The target is L-fucose mutarotase from Chloroflexota, an enzyme that interconverts the alpha and beta forms of fucose.

Target sequence: MRTYGLVINLNDDPKVISEYKKFHKSVWPKVKSDIIDSGITQMKIFIFEATLFMYLEASEDFDFSLLANASKETKEWNKLMSILQVPVSSVKPGEWWHQLEKVYDLKW

The binder is a nanobody, with starting sequence: QVQLVESGGGSVQAGGSLRLSCAASGSISSIEVMAWFRQAPGKGREGVAVISDSGKTIDAVKGRFTISQDNAKNTLYLQMNSLKPEDTAMYYCAADTEDDEGSNFLIGGPYDYWGQGTQVTVSS

Predicted complex (target, then binder):
């Protein structure tokens, strides 16, 4: 089992934050199935102020490149969400969620 | 290859209006989605508005900015009303295509092509 932490901001506007939360109460079924089919077994998104934290659990053969073959519906979902999001660190144009360094694992 | 060129930026007083344009050229038949982003000094590039190929729109500047598209010319517009000094930023047009380039929805961004930007300055 592989574990990941990722971070991104939302636009710091209460209306944007509220809209993001509304979208995630009814995630499109195909988006959910595409996530599962990629090998992600758990996805939890937490918020503090305008900062989102994503925790993932995935299979041992999972790699982020596997998400590249997502359906048209999932690609549209992500483009709609991208308008609400602000990358925390953009060393390269187009980077979105930032993968966090794991600094402790209980299994060590 | 797709090229995007923004225009219509400039200086305006608070409360004023501007209309930005983004002209797409090159392999434009492959473009599916276009959007506006902006970046102020010292801040990350943030979304302004998107229009999908299904015609759905989302805007991050609620009630003041309107995105539209001229299907015949593949030109994207941003109508900006009731401008505030906080809207001062470089405004970018972005596009995604049908190409199977491996854009993922987490780490890699959702848009493959970006313009060089047009400056909008709103004085108080």
């Amino acid at each position: 089992m592989r574990t990941y932490g990722l971070v991104i901001n939302l636009n710091d506007d209460p209306k944007v934050i509220s809209e993001y939360k509304k979208f995630h109460k009814s995630v499109w079924p195909k988006v959910k199935s595409d996530i599962i089919d990629s090998g992600i077994t758990q996805m939890k998104i937490f918020i503090f102020e305008a900062t989102l934290f994503m925790y993932l659990e995935a299979s041992e053969d999972f790699d982020f490149s596997l998400l590249a073959n997502a359906s048209k519906e999932t690609k549209e979902w992500n483009k709609l969400m991208s308008i609400l999001q602000v990358p925390v660190s953009s060393v390269k144009p187009g980077e979105w969620w930032h993968q966090l360094e794991k600094v402790y694992d209980l299994k060590w | 290859q797709v090229q995007l060129v923004e225009s219509g930026g400039g200086s305006v007083q608070a409360g004023g209006s501007l209309r930005l344009s983004c002209a797409a050229s090159g392999s434009i038949s492959s473009i599916e989605v276009m959007a506006w982003f902006r970046q102020a000094p010292g801040k990350g590039r943030e979304g302004v508005a998107v229009i999908s190929d299904s015609g759905k729109t989302i805007d991050a500047v609620k009630g003041r900015f309107t995105i539209s598209q001229d299907n015949a010319k593949n030109t994207l517009y941003l109508q900006m009303n009731s401008l505030k000094p906080e809207d001062t930023a470089m405004y970018y047009c972005a596009a995604d295509t049908e190409d199977d380039e491996g854009s993922n929805f987490l780490i890699g961004g959702p848009y493959d092509y970006w313009g060089q930007g047009t400056q909008v300055t709103v004085s108080s």

The site combines a helical face bearing target Glu76, Lys79, Leu80 and Ile83 with a hydrophobic recess around target Met54, Phe64 and Leu67, bordered by the Trp96–Trp97 loop. Numbering is sequential along each chain, not by an antibody scheme. All structures and binding outcomes here are computed predictions, not measurements. Each mutant is compared with the reference, the best design so far.

## Mutant 1: V50S, G102R, Y111D

Binder Val50 in CDR2 rests on target Leu80 and Ile83. In CDR3, Gly102 has no consistent partner, while Tyr111 hydrogen-bonds to target Lys79 and Ser82. Together the mutations are predicted to weaken binding. No reliable pose emerges, so lost hydrophobic packing is only a guess, and no single mutation can be blamed.

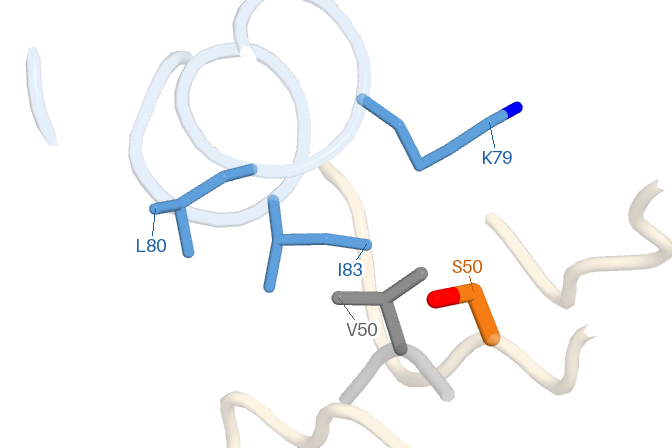
V50S near target Lys79, Leu80 and Ile83, with the old side chain gray, the new one orange and target residues blue. These views use one predicted model apiece and draw its polar contacts as dashes; the text counts only contacts that most of the models share.

## Mutant 2: L106N

Leu106 in the binder's CDR3 sits among target Met54, Phe64, Leu67 and Trp97, pairing its backbone with the last. The mutant is inferior by the score and cannot be placed with confidence. A polar amide probably pays to shed water here without finding partners in return.

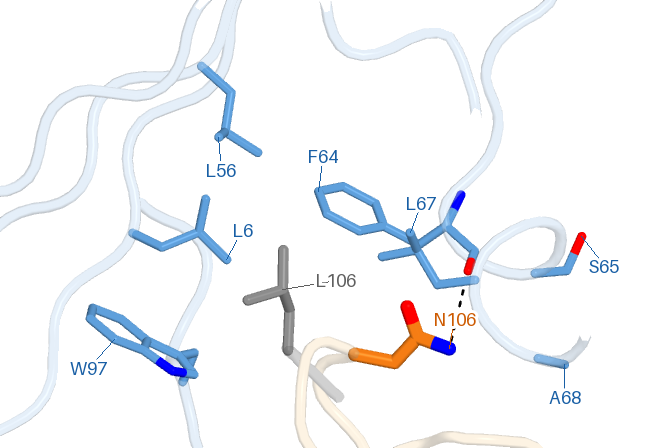
L106N among target residues including Phe64, Leu67 and Trp97.

## Mutant 3: S103Y

Binder Ser103, in CDR3, only grazes target Ala68. Tyrosine is predicted to strengthen binding, and this mutant becomes the reference. Tyr103 lies against target Lys75 and forms a backbone hydrogen bond with Ala68, while CDR2 gains packing on target Trp28, Leu80 and Leu84. The ring likely covers surface that serine cannot reach.

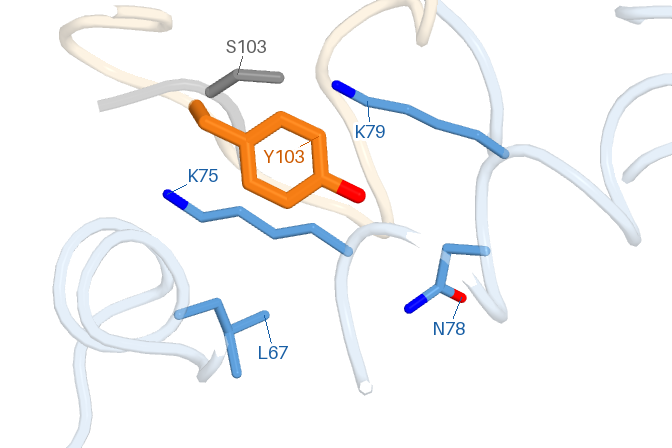
S103Y beside target Leu67, Lys75, Asn78 and Lys79.

## Mutant 4: S54R

In CDR2, binder Ser54 hydrogen-bonds to target Glu76. By the score, arginine is inferior. It forms a salt bridge with Glu76, but nearby binder Lys56 and Ile58 lose target Trp28 and Leu84, respectively. The long side chain may cost more in surrounding packing than its charge earns.

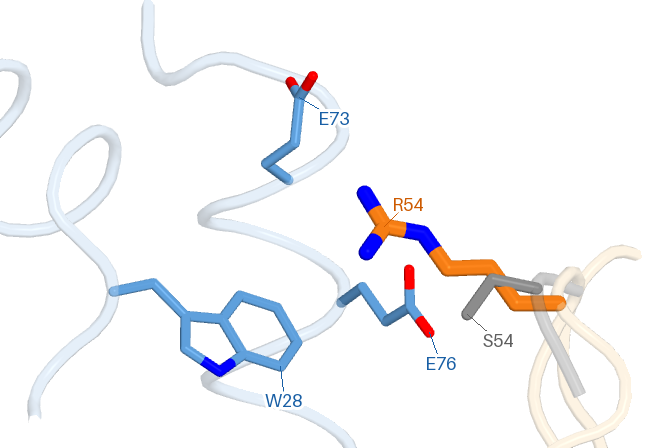
S54R with target Trp28, Glu73 and Glu76.

## Mutant 5: G108F

Binder Gly108 in CDR3 brushes target Gly94 and Trp96. The mutation is predicted to weaken binding. The ring finds little to rest on, and salt bridges from binder Asp53 and Asp100 to target Lys72 and Lys79 disappear. The loop may need glycine's small size or flexibility.

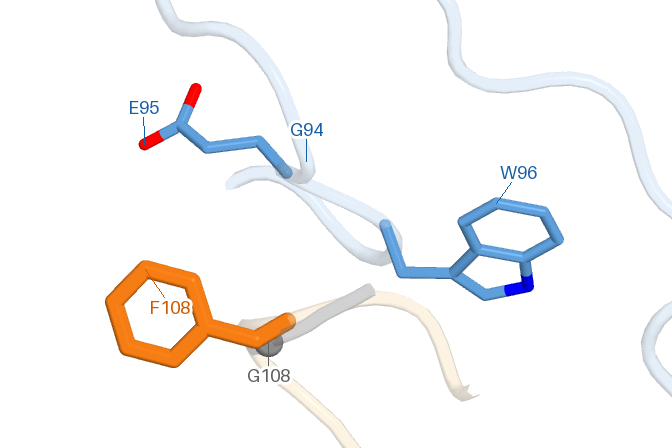
G108F beside target Gly94, Glu95 and Trp96.

## Mutant 6: I107L

Binder Ile107 in CDR3 touches target Phe64 and pairs its backbone with Trp96. Leucine is superior by the score and is carried forward. It keeps both interactions. Binder Tyr103 gains target Lys79 but loses its bond to Ala68, and binder Leu106 leaves target Phe64. These shifts do not clearly explain the gain, though branching farther from the backbone may ease the fit.

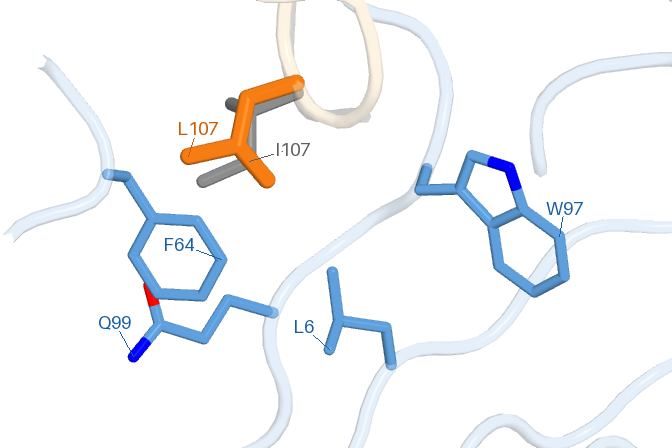
I107L near target Leu6, Phe64, Trp97 and Gln99.

## Mutant 7: V33D, S54T, P110D

Binder Val33 in CDR1 leans on target Lys79, binder Ser54 bonds to target Glu76, and Pro110 in CDR3 contacts target Lys79, Ser82 and Trp96. The combination is predicted to strengthen binding, so all three mutations enter the reference.

Asp33 stays against target Lys79, and Thr54 adds packing to the Glu76 hydrogen bond. Asp110 meets target Pro93 and Gly94, with a backbone hydrogen bond to Lys79. New salt bridges join binder Glu32 and Lys56 to target Lys75 and Glu76, though binder Asp100 loses its bridge to target Lys79. Better polar pairing may contribute, but this mutant cannot apportion the credit.

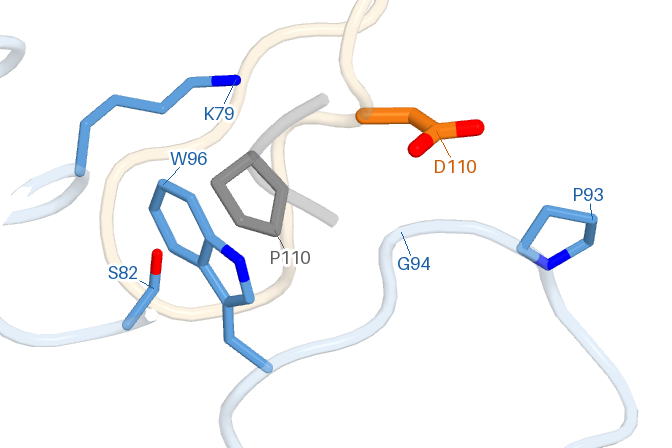
P110D with target Lys79, Ser82, Pro93, Gly94 and Trp96.

## Mutant 8: F105L, L107F, Y111E

Binder Phe105 in CDR3 nestles among target Ile35, Leu67, Ala70 and Thr74. Binder Leu107 contacts target Phe64 and Trp96, and binder Tyr111 covers target Lys79. The mutant is far inferior by the score. Leu105 now takes target Met54 and Trp97, normally the partners of binder Leu106, while Phe107 moves to target Gly94. The loop appears to slip out of register, which a salt bridge from Glu111 to target Lys79 does not offset. The individual effects remain unresolved.

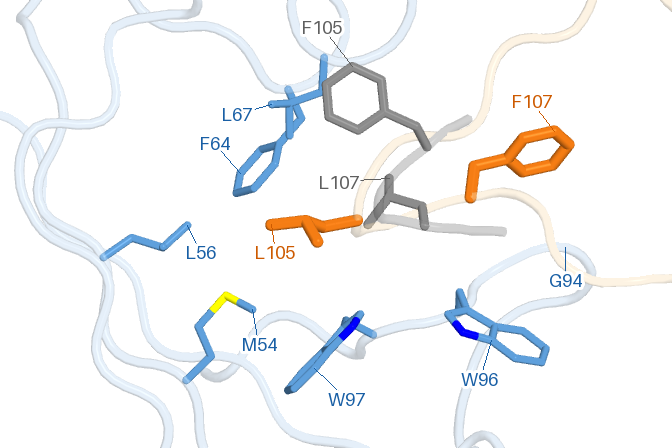
F105L and L107F near target Met54, Phe64, Leu67, Gly94 and Trp97, with the old binder overlaid on the new pose.

## Mutant 9: D59G

Binder Asp59 in CDR2 makes only glancing contact with target Glu19 and Leu84. Glycine is predicted to weaken binding greatly. It is equally peripheral, so direct contacts do not explain the result. Binder Ser52, Tyr103 and Phe105 all lose interactions, suggesting that aspartate may support the binder's own shape.

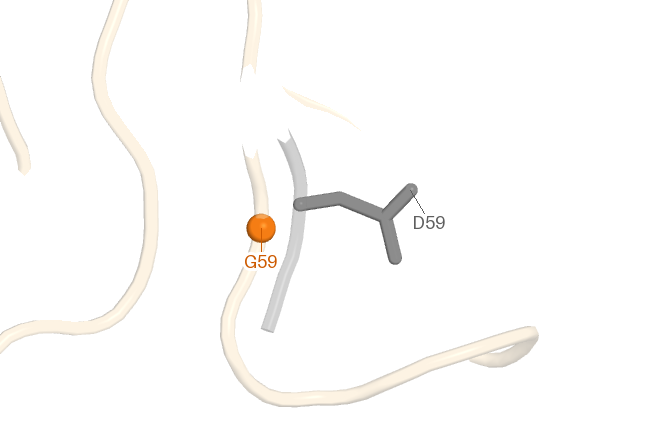
D59G, with no target residue close enough to be drawn.

## Mutant 10: D33V

Binder Asp33 lies against target Lys79, and this mutation restores the starting valine. The result is superior by the score and becomes the reference. Val33 keeps that contact, and binder Glu32 gains packing on target Lys72. Aspartate forms no salt bridge in the previous reference, so a nonpolar group may better suit the lysine's hydrocarbon stem. The gain in mutant 7 therefore probably comes from S54T, P110D or both.

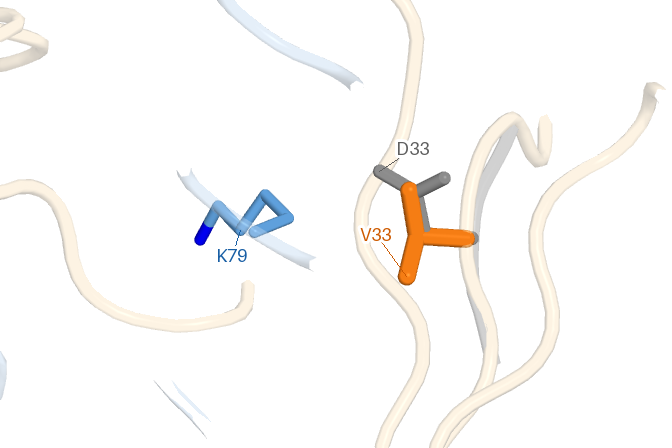
D33V beside target Lys79.

## Mutant 11: Y111R

Binder Tyr111 lies along target Lys79. Replacing it with arginine is predicted to weaken binding. Arg111 hydrogen-bonds to target Ser82 instead, and binder Glu32 and Asp96 lose their salt bridges to target Lys75. Losing the ring is a plausible cause, perhaps compounded by positive charge near the lysines.

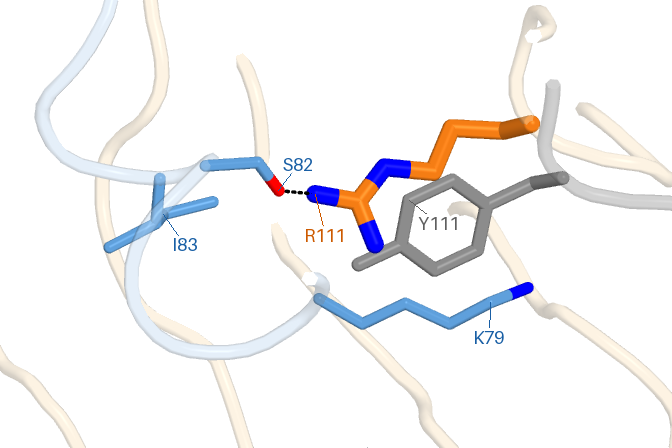
Y111R with target Lys79, Ser82 and Ile83.

## Mutant 12: D100S, F105M, G108S

In CDR3, Asp100 pairs with target Lys75, Phe105 fills the pocket around target Ile35 and Thr74, and Gly108 skims target Gly94 and Trp96. The score puts this mutant below the reference. Ser100 trades the salt bridge for a hydrogen bond, Met105 contacts target Met54 and Leu67, and Ser108 reaches target Asn78 and Lys79. Vacating the phenylalanine pocket may matter, but any of the mutations could contribute.

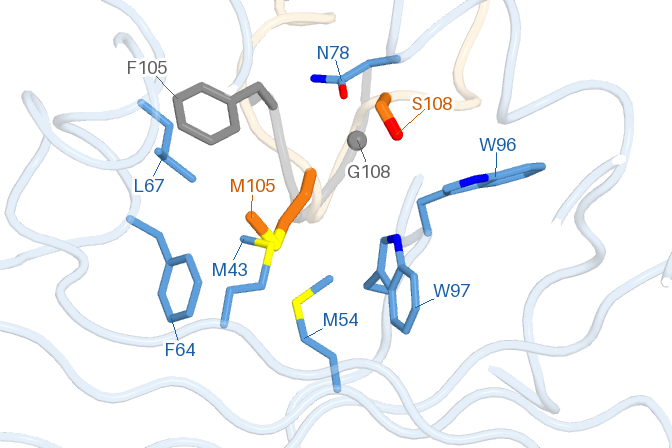
F105M and G108S among target residues including Met54, Leu67 and Asn78.

## Mutant 13: Y111L

Leucine replaces binder Tyr111, the ring resting on target Lys79. Weaker binding is predicted. Leu111 finds no lasting contact, and binder Glu32, Asp96 and Thr97 lose their links to target Lys75. Alongside the arginine result, this suggests that the position needs tyrosine's reach and flat face, beyond simple hydrophobicity.

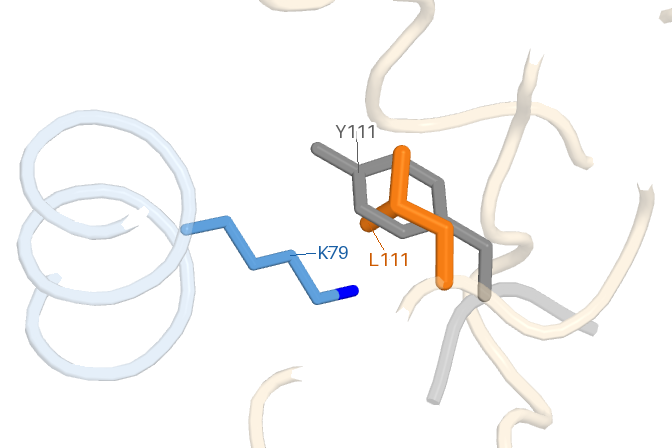
Y111L beside target Lys79.

## Mutant 14: D110V

Binder Asp110 sits against target Pro93 and Gly94. Valine is predicted to weaken binding by a large margin. It contacts target Gly94 and Trp96, while binder Tyr103 loses Trp96 and binder Phe105 loses its backbone bonds to target Leu67 and Asn78. A branched, nonpolar residue here may distort the rest of CDR3.

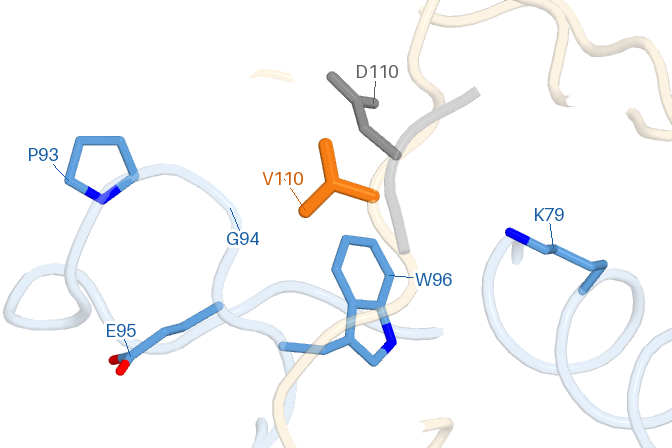
D110V near target Lys79, Pro93, Gly94 and Trp96.

## Mutant 15: F105Q

Binder Phe105 is surrounded by target Ile35, Ser38, Leu67, Ala70 and Thr74. Glutamine proves inferior by the score. It leaves the pocket for target Gly94, and binder Leu107 shifts onto target Met54 and Trp97. The leucine and methionine mutants also relocate this position, so the aromatic ring probably holds the loop in register.

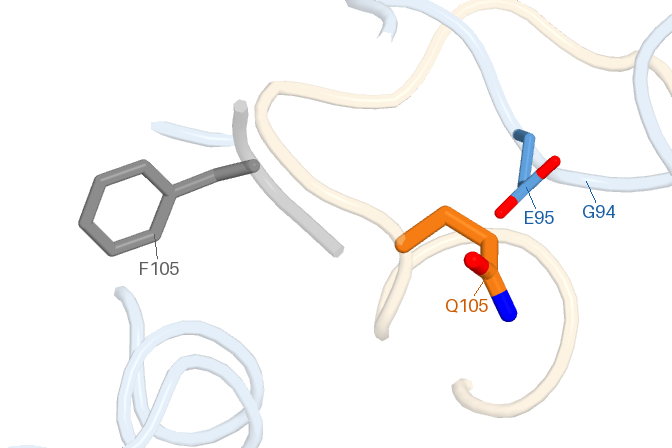
F105Q near target Gly94 and Glu95, with the old binder overlaid on the new pose.

## Mutant 16: S52N

Binder Ser52 in CDR2 fits against target Glu76 and hydrogen-bonds to it. The mutation is predicted to weaken binding sharply. Asn52 retains both interactions, but binder Thr54 loses its bond to Glu76, and binder Lys56 and Glu32 lose target Trp28 and Lys75. The larger amide may crowd a closely fitted polar cluster.

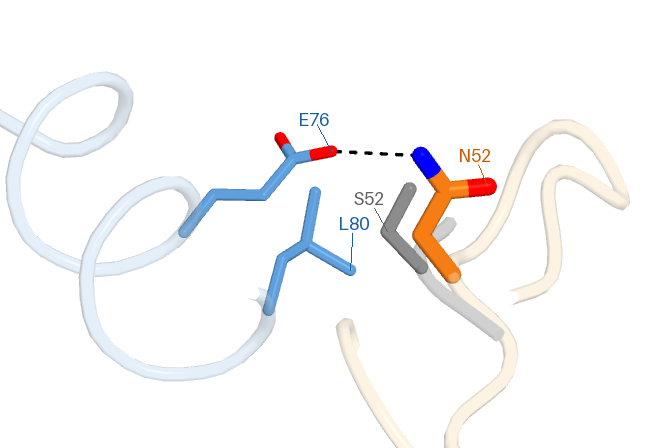
S52N with target Glu76 and Leu80.

## Mutant 17: I58Y

Binder Ile58 in CDR2 covers target Phe23, Leu80, Ile83 and Leu84. By the score, tyrosine is far inferior. It exchanges target Leu80 for Glu19, and binder Lys62 loses target Lys15. The longer, polar-tipped ring probably overshoots a patch suited to a compact aliphatic group.

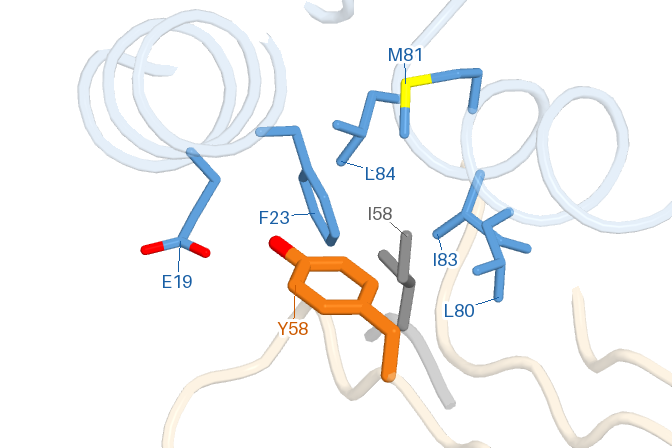
I58Y among target Glu19, Phe23, Leu80, Ile83 and Leu84.

## The resulting design

The best design is mutant 10, which carries S54T, S103Y, I107L and P110D and is far superior to the start by the score. Its interface is modelled with confidence.

Final sequence: QVQLVESGGGSVQAGGSLRLSCAASGSISSIEVMAWFRQAPGKGREGVAVISDTGKTIDAVKGRFTISQDNAKNTLYLQMNSLKPEDTAMYYCAADTEDDEGYNFLLGGDYDYWGQGTQVTVSS

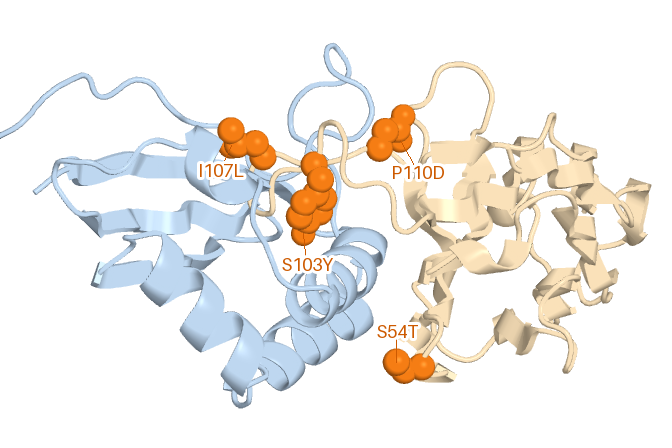
The final complex, with the target pale blue, the binder pale orange and side chains that differ from the start as orange spheres.

## What the target wants

The predictions favor a CDR3 that sets hydrophobic side chains into the recess while pairing its backbone with target Leu67, Trp96 and Trp97. On the binder, that means phenylalanine at 105 and leucines at 106 and 107, flanked by tyrosines at 103 and 111 that lie on target Lys75 and Lys79. Binder Val33 also rests on Lys79, and acidic binder residues 32, 53, 96 and 100 complement the target's lysines.

In CDR2, the predictions favor small hydroxyl side chains at 52 and 54 for target Glu76, and a compact aliphatic residue at 58, which shares the patch around target Leu80 and Ile83 with binder Val50.

They disfavor polar amides at binder positions 105 and 106, bulky replacements at 52, 54, 58 and 108, and loss of the ring at 111. Binder Asp59 and Asp110 are also best kept, despite their modest direct contacts. A new salt bridge is not expected to help if it comes at the cost of the surrounding packing.